# Side-chain substitutions in a minibinder against the nicotine dehydrogenase small subunit

The target was the small subunit of nicotine dehydrogenase, and the binder was a 77-residue miniprotein.

Target sequence: MSNKQLIELTVNGVDHEVITEPRRTLVDVLRHDLRLTGTHVGCEHGVCGACTVLIDGKPARACLTFAAQVENTEIRTVESLSTDDTLSDMQQAFADHHGLQCGFCTPGFLMLAEGYLAENPDATKEEIREVVASNYCRCTGYQTIVEAIDSCAEQRRCAACPKS

Starting binder: PPPYLREKDRYFSLVLEDENGDPILLYYDLKRKEFLNGYSLEEVEEIVEKYAKQYDEELERKVRERFERMKRKIENN

Structure prediction before any mutation:
Amino acid sequence: MSNKQLIELTVNGVDHEVITEPRRTLVDVLRHDLRLTGTHVGCEHGVCGACTVLIDGKPARACLTFAAQVENTEIRTVESLSTDDTLSDMQQAFADHHGLQCGFCTPGFLMLAEGYLAENPDATKEEIREVVASNYCRCTGYQTIVEAIDSCAEQRRCAACPKS
Amino acid sequence: PPPYLREKDRYFSLVLEDENGDPILLYYDLKRKEFLNGYSLEEVEEIVEKYAKQYDEELERKVRERFERMKRKIENN
Repeated sequence: MSNKQLIELTVNGVDHEVITEPRRTLVDVLRHDLRLTGTHVGCEHGVCGACTVLIDGKPARACLTFAAQVENTEIRTVESLSTDDTLSDMQQAFADHHGLQCGFCTPGFLMLAEGYLAENPDATKEEIREVVASNYCRCTGYQTIVEAIDSCAEQRRCAACPKS
Repeated sequence: PPPYLREKDRYFSLVLEDENGDPILLYYDLKRKEFLNGYSLEEVEEIVEKYAKQYDEELERKVRERFERMKRKIENN
């Protein structure tokens, strides 16, 4: 009998209906079937964070997630962070602090940062450092990534202050 | 709202497989009222008729039901 099934994935606000096998990873469906190639495949063992996406706002490793298991969730990938002409504030912070020197790991760190700061808007730099350190990255430059995320968090806190 | 929510419900897709198992991405833009790969709706209907038959009866039925839902979204917007 066929192992294939039709699943429904909501990615970056778009409803996709995809025929897949039960054990295809989310990252493979994103890249191969949906042509969303911003999510990278590194080690496939959860050590590196290259495949990090958001599932219902929380960081998750797309290479360790079966696509069929995340129906009825909202999935965000790095493609959701910018418009055609404008970087997000987090992407701009990474650019300003030279955190974009390695394109391979950057999408994962951007998604990790977005998910973490959404739940921890007052995170300290030390807390940010601990979260960043959980994602192994051979490109090095953890300190620049930490500074970029801390800068964006500070900017967001300042923007949230009532002024008028 | 966040940028990606401003384009919410603008796009949807159905992904089938061709005879080699390679994906056929049927991706529709409700604002531009067109498939992004250049197909007309008639061509997409022919693709679905041709390739849905490769699946077992239960999966074929689900694919056809989802395609009908897709067509209703296209016609209603």

The site centred on the target strand spanning V14 to T20, flanked by the N-terminal segment and a helix carrying H32 and D33. The binder's first strand paired with this strand, backbone to backbone. All structures and binding effects here came from computation, with none measured. Each variant was compared with the baseline, the best design up to that point.

## 1. L14I

Binder L14, in the first strand, rested against target E17. With isoleucine there, computed binding went down sharply. No reliable pose emerged. Branching nearer the backbone may have disturbed local packing, but the contacts did not explain so large an effect.

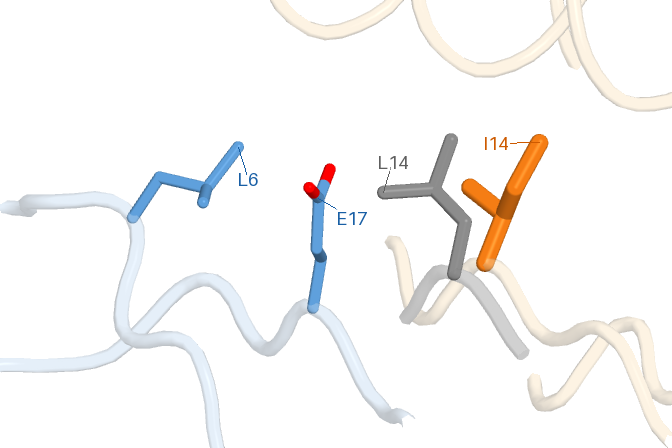
L14I near target L6 and E17, with the old side chain gray, the new one orange and target residues blue. Each close-up shows one of several predicted models, with close polar atoms joined by dashes; only those that persist from model to model count as bonds in the text.

## 2. L14E

The same leucine, lying against target E17, became glutamate. This variant was a poorer predicted binder. The new carboxylate sat near that of target E17, probably replacing a packing contact with repulsion.

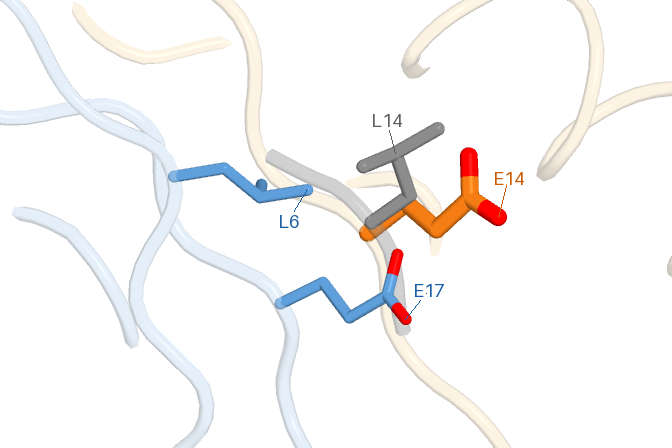
L14E with target L6 and E17.

## 3. Y27D

Binder Y27, in the second strand, covered target V14 and H16. Aspartate was predicted to impair binding severely, and the binder could not be placed with confidence. A short, charged side chain probably suited this partly nonpolar patch poorly.

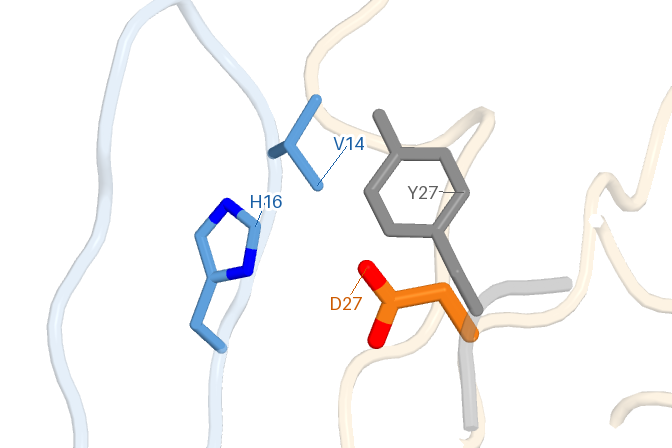
Y27D, overlaid on the baseline pose, with target V14 and H16.

## 4. Y55F/R69E

Binder Y55, in a loop, touched target I19, while R69 in the second helix formed a salt bridge with target E17. The double variant ranked lower. F55 still met I19, but E69 had no stable partner. The pose moved, with binder Y4 leaving target N12, R76 and S80 and binder R6 reaching target T83. The charge reversal was the likelier cause, although it was not tested alone.

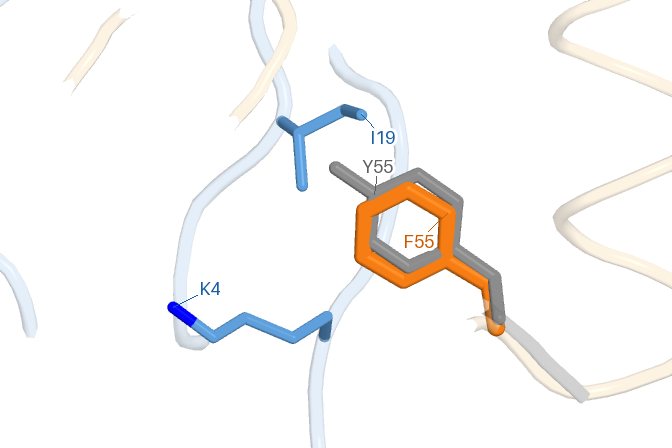
Y55F with target K4 and I19.

## 5. Y4E

Binder Y4, in the N-terminal loop, lay against target N12, R76 and S80. Glutamate was expected to reduce affinity greatly and left the pose uncertain. Although its charge could complement R76, it presumably could not replace the ring's broad surface.

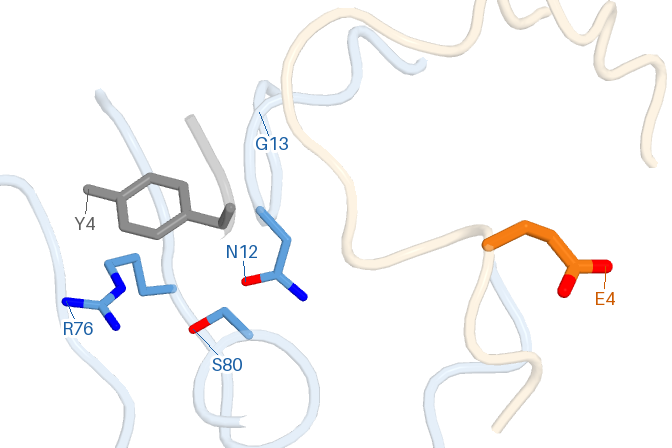
Y4E, overlaid on the baseline pose, with target N12, G13, R76 and S80.

## 6. L30K

Binder L30, a loop residue, made no consistent contact with the target. Computed binding went down with lysine. K30 also stayed clear of the target, so any cause was probably indirect, perhaps within the binder's fold.

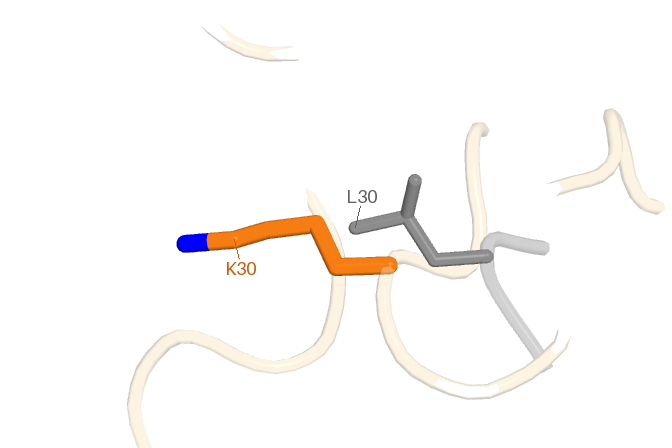
L30K, with no target residue close enough to draw.

## 7. G21S

Binder G21, in the second strand, had no lasting target contact. Serine gave a better predicted binder and was carried forward. S21 formed a hydrogen bond with target H32 involving the backbone. Binder E17 gained packing on target I19 and T20 and a hydrogen bond to T20, while losing its packing on K4, and binder P23 left target D33. The added hydrogen bonds may have secured this edge of the interface.

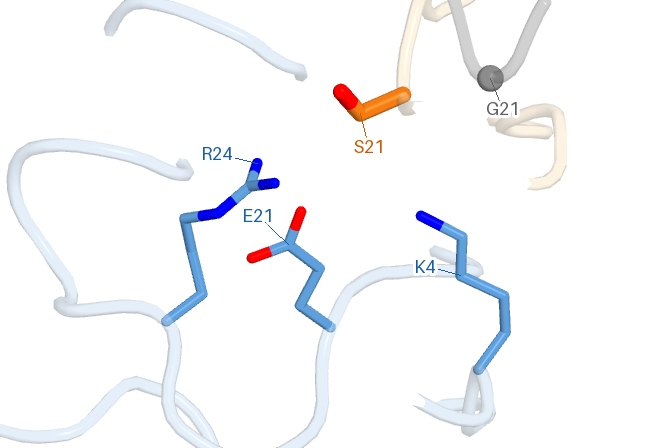
G21S with target K4, E21 and R24.

## 8. L25R/Y27Q

In the baseline's second strand, L25 grazed target D33 and L34, and Y27 rested on target V14. The pair of substitutions was predicted to improve binding, and both were kept. R25 hydrogen-bonded to the backbone of target D33 and lay along L34 and R35, despite sharing a charge with R35, whereas Q27 only brushed target H16. Binder P23 regained target D33, while binder Y4 lost target R76 and binder E17 lost its hydrogen bond to T20.

Arginine's reach and hydrogen bonding offered a plausible explanation, but neither substitution was isolated. The ring at position 27 was dispensable here, so the earlier Y27D result may have reflected aspartate's charge or shortness.

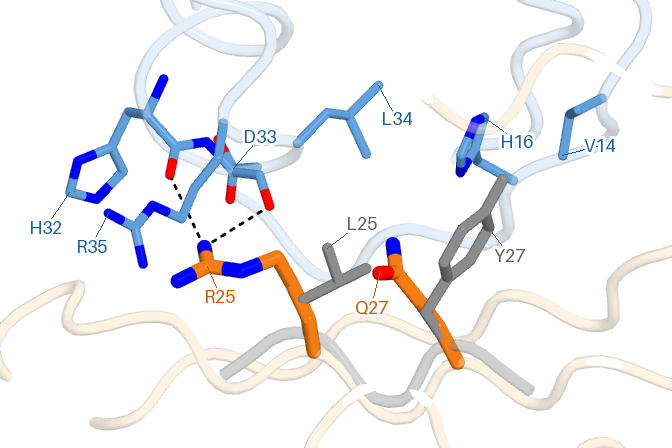
L25R/Y27Q with target V14, H16, H32, D33, L34 and R35.

## 9. R6L

Binder R6, in the N-terminal loop, hydrogen-bonded to the backbone of target S82. With leucine, computed binding was essentially unchanged, and the baseline stood. L6 settled against target N12 and S80, where packing may have offset the lost bond.

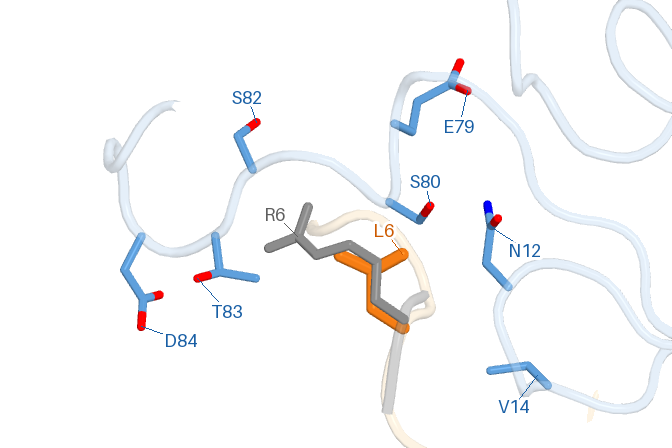
R6L with target residues including N12, S80 and S82.

## 10. K8L

Binder K8, in the same loop, made only glancing contact with target G13. The leucine variant ranked far lower and had no dependable pose. So slight a contact could not account for this, although an exposed hydrophobic group might have altered the loop.

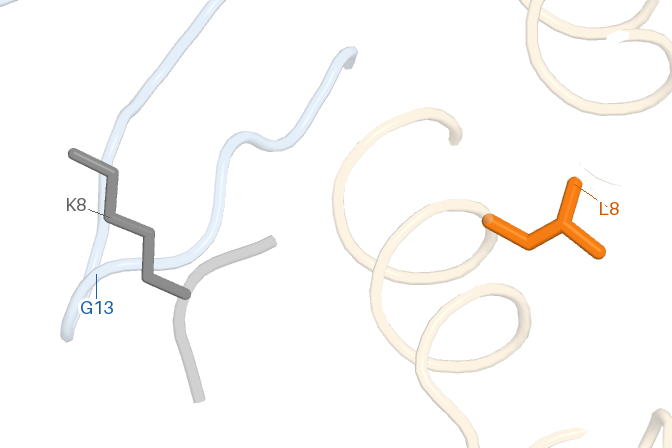
K8L, overlaid on the baseline pose, with target G13.

## 11. E17M

Binder E17, in the first strand, formed salt bridges with target K4 and R24 and packed against I19 and T20, but also lay near the acidic E21 and D33. Methionine ranked about level and was not adopted. M17 packed against target K4, I19 and T20. Binder D18 and S21 lost hydrogen bonds to K4, and binder V15 left D33. Relief from repulsion may have balanced the lost polar contacts.

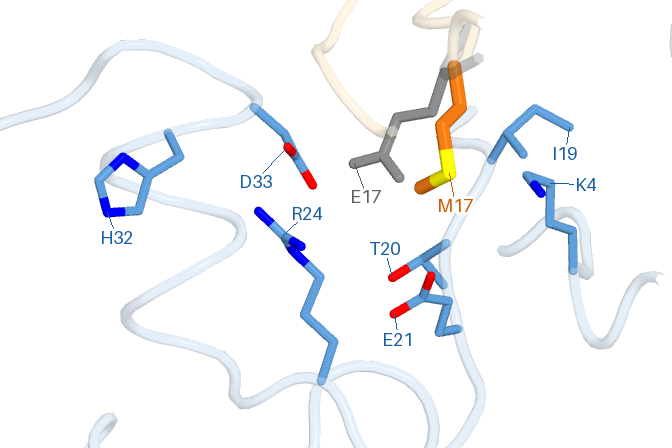
E17M with target K4, I19, T20, E21, R24, H32 and D33.

## 12. S21G/E42K

Binder S21 now hydrogen-bonded to target K4, E21 and H32, while E42 in the first helix had no steady partner on the target. Predicted binding hardly moved, leaving the baseline in place. Neither new residue engaged the target, and binder E17 drew away from target T20, E21 and R24. Serine may have mattered less in this background, or E42K may have masked its loss.

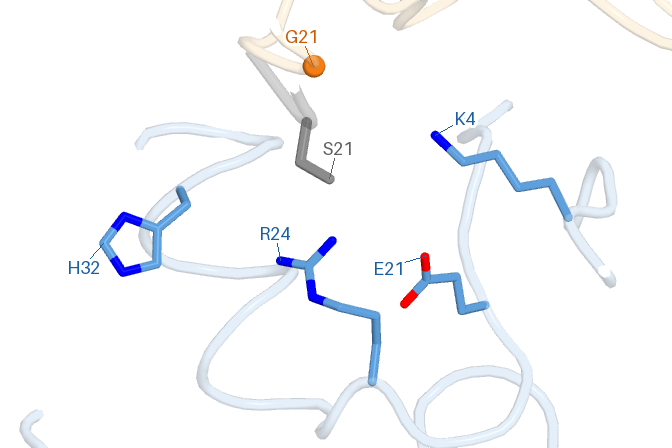
S21G with target K4, E21, R24 and H32.

## 13. E7M/E17L

Binder E7, in the N-terminal loop, skimmed target V14, and binder E17 bridged target K4 and R24 while packing on I19 and T20. Together, the substitutions were expected to reduce affinity. M7 lightly touched target N12, G13 and V14. L17 met target K4 and I19, and the same neighbouring contacts disappeared as with E17M. Unlike methionine, leucine missed T20, which may have mattered, though E7M could also have been responsible.

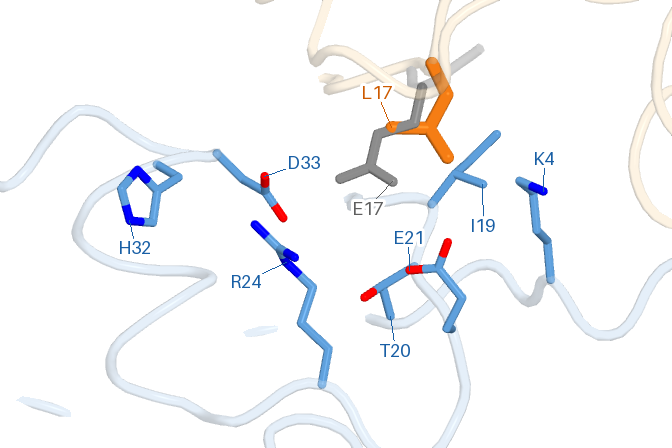
E17L with target K4, I19, T20, E21, R24, H32 and D33.

## 14. L5A

Binder L5, in the N-terminal loop, made marginal contacts with target V11, N12, V14 and H16. Computed binding went up with alanine, and this variant became the baseline. A5 had no persistent target contact, and binder D9 moved near the like-charged target D15. The contacts did not explain the gain, though removing a loosely fitted side chain may have let the loop settle.

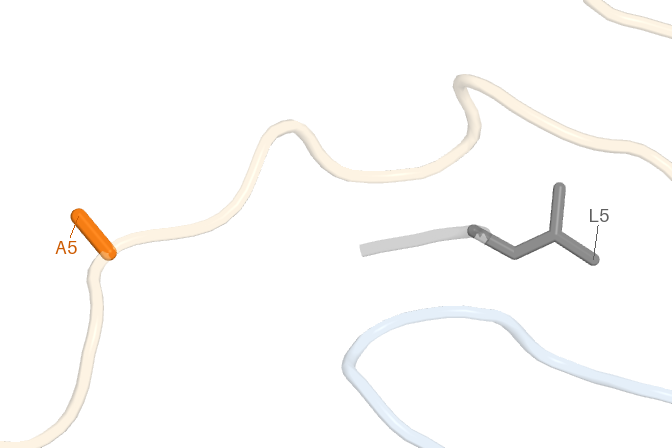
L5A, with the previous binder overlaid on the new pose and no target residue close enough to draw.

## 15. D18W

Binder D18, in the first strand, lay in light contact with target M1 and K4. Tryptophan made a much poorer predicted binder. W18 merely grazed K4, while binder E17 moved off target I19 and E21, and binder E19 left M1. The bulky ring apparently unsettled its neighbours without finding a surface of its own.

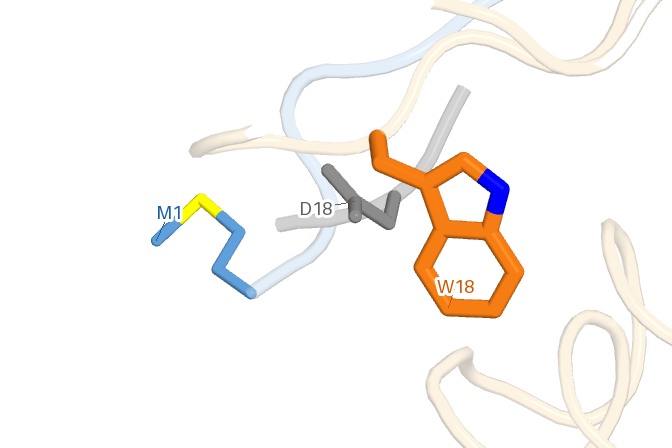
D18W with target M1.

## 16. S13Q

Binder S13, in the first strand, packed against and hydrogen-bonded to target H16, and its backbone paired with target E17. Glutamine was expected to reduce affinity substantially. Q13 kept the packing and pairing but lost the bond to H16. Binder Y11 left target V14 and binder R25 left L34, while binder P2 reached target L36 and binder Y4 moved to H16 and L34. The longer side chain probably could not reproduce serine's close-range bond.

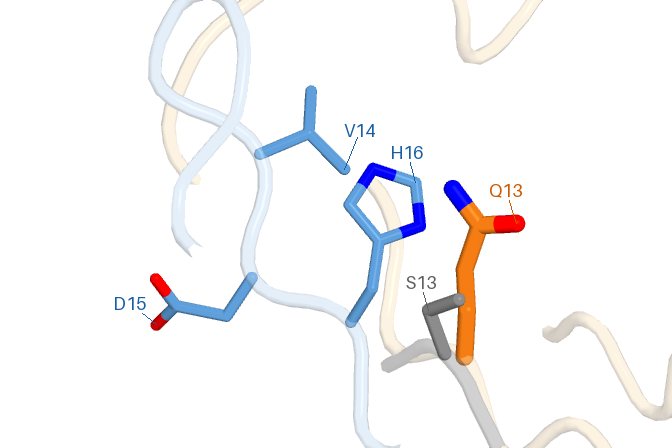
S13Q with target V14, D15 and H16.

## The best design and what the target favors

The best design carried L5A/G21S/L25R/Y27Q. It was a far better predicted binder than the starting sequence, with a confidently modelled interface.

Final binder: PPPYAREKDRYFSLVLEDENSDPIRLQYDLKRKEFLNGYSLEEVEEIVEKYAKQYDEELERKVRERFERMKRKIENN

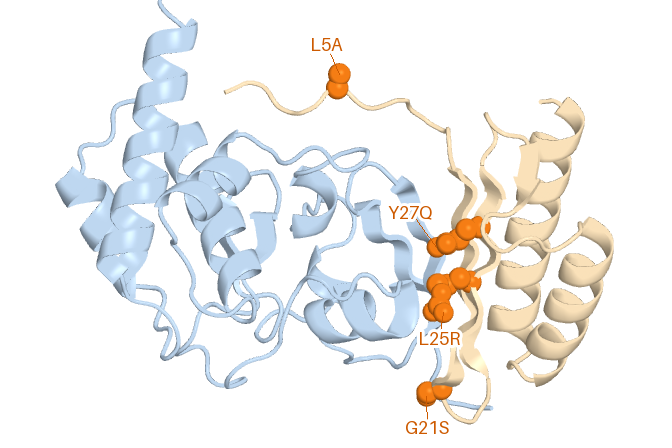
The final complex, with the target pale blue, the binder pale orange and side chains that differ from the start as orange spheres.

The predictions favored an interface built on backbone pairing of binder S13 and V15 with target E17 and I19, with a small hydrogen-bonding side chain at binder position 13 facing H16 and leucine at position 14. In the final model, binder Y55, L59 and V63 provided nonpolar cover for target I19, and binder R66 and R69 supplied positive charge for target E17. Binder position 17 accepted glutamate or methionine, both long enough to reach target T20.

At the edges, the predictions favored tyrosine over glutamate at binder position 4, a small residue at 5, and arginine at 25 together with glutamine at 27. Serine at 21 helped in one background, while position 6 tolerated arginine or leucine. They disfavored acidic residues at binder positions 14 and 27, and possibly 69, added bulk at 13 and 18, and isoleucine at 14. They also favored retaining binder K8 and L30, although these made little or no contact with the target.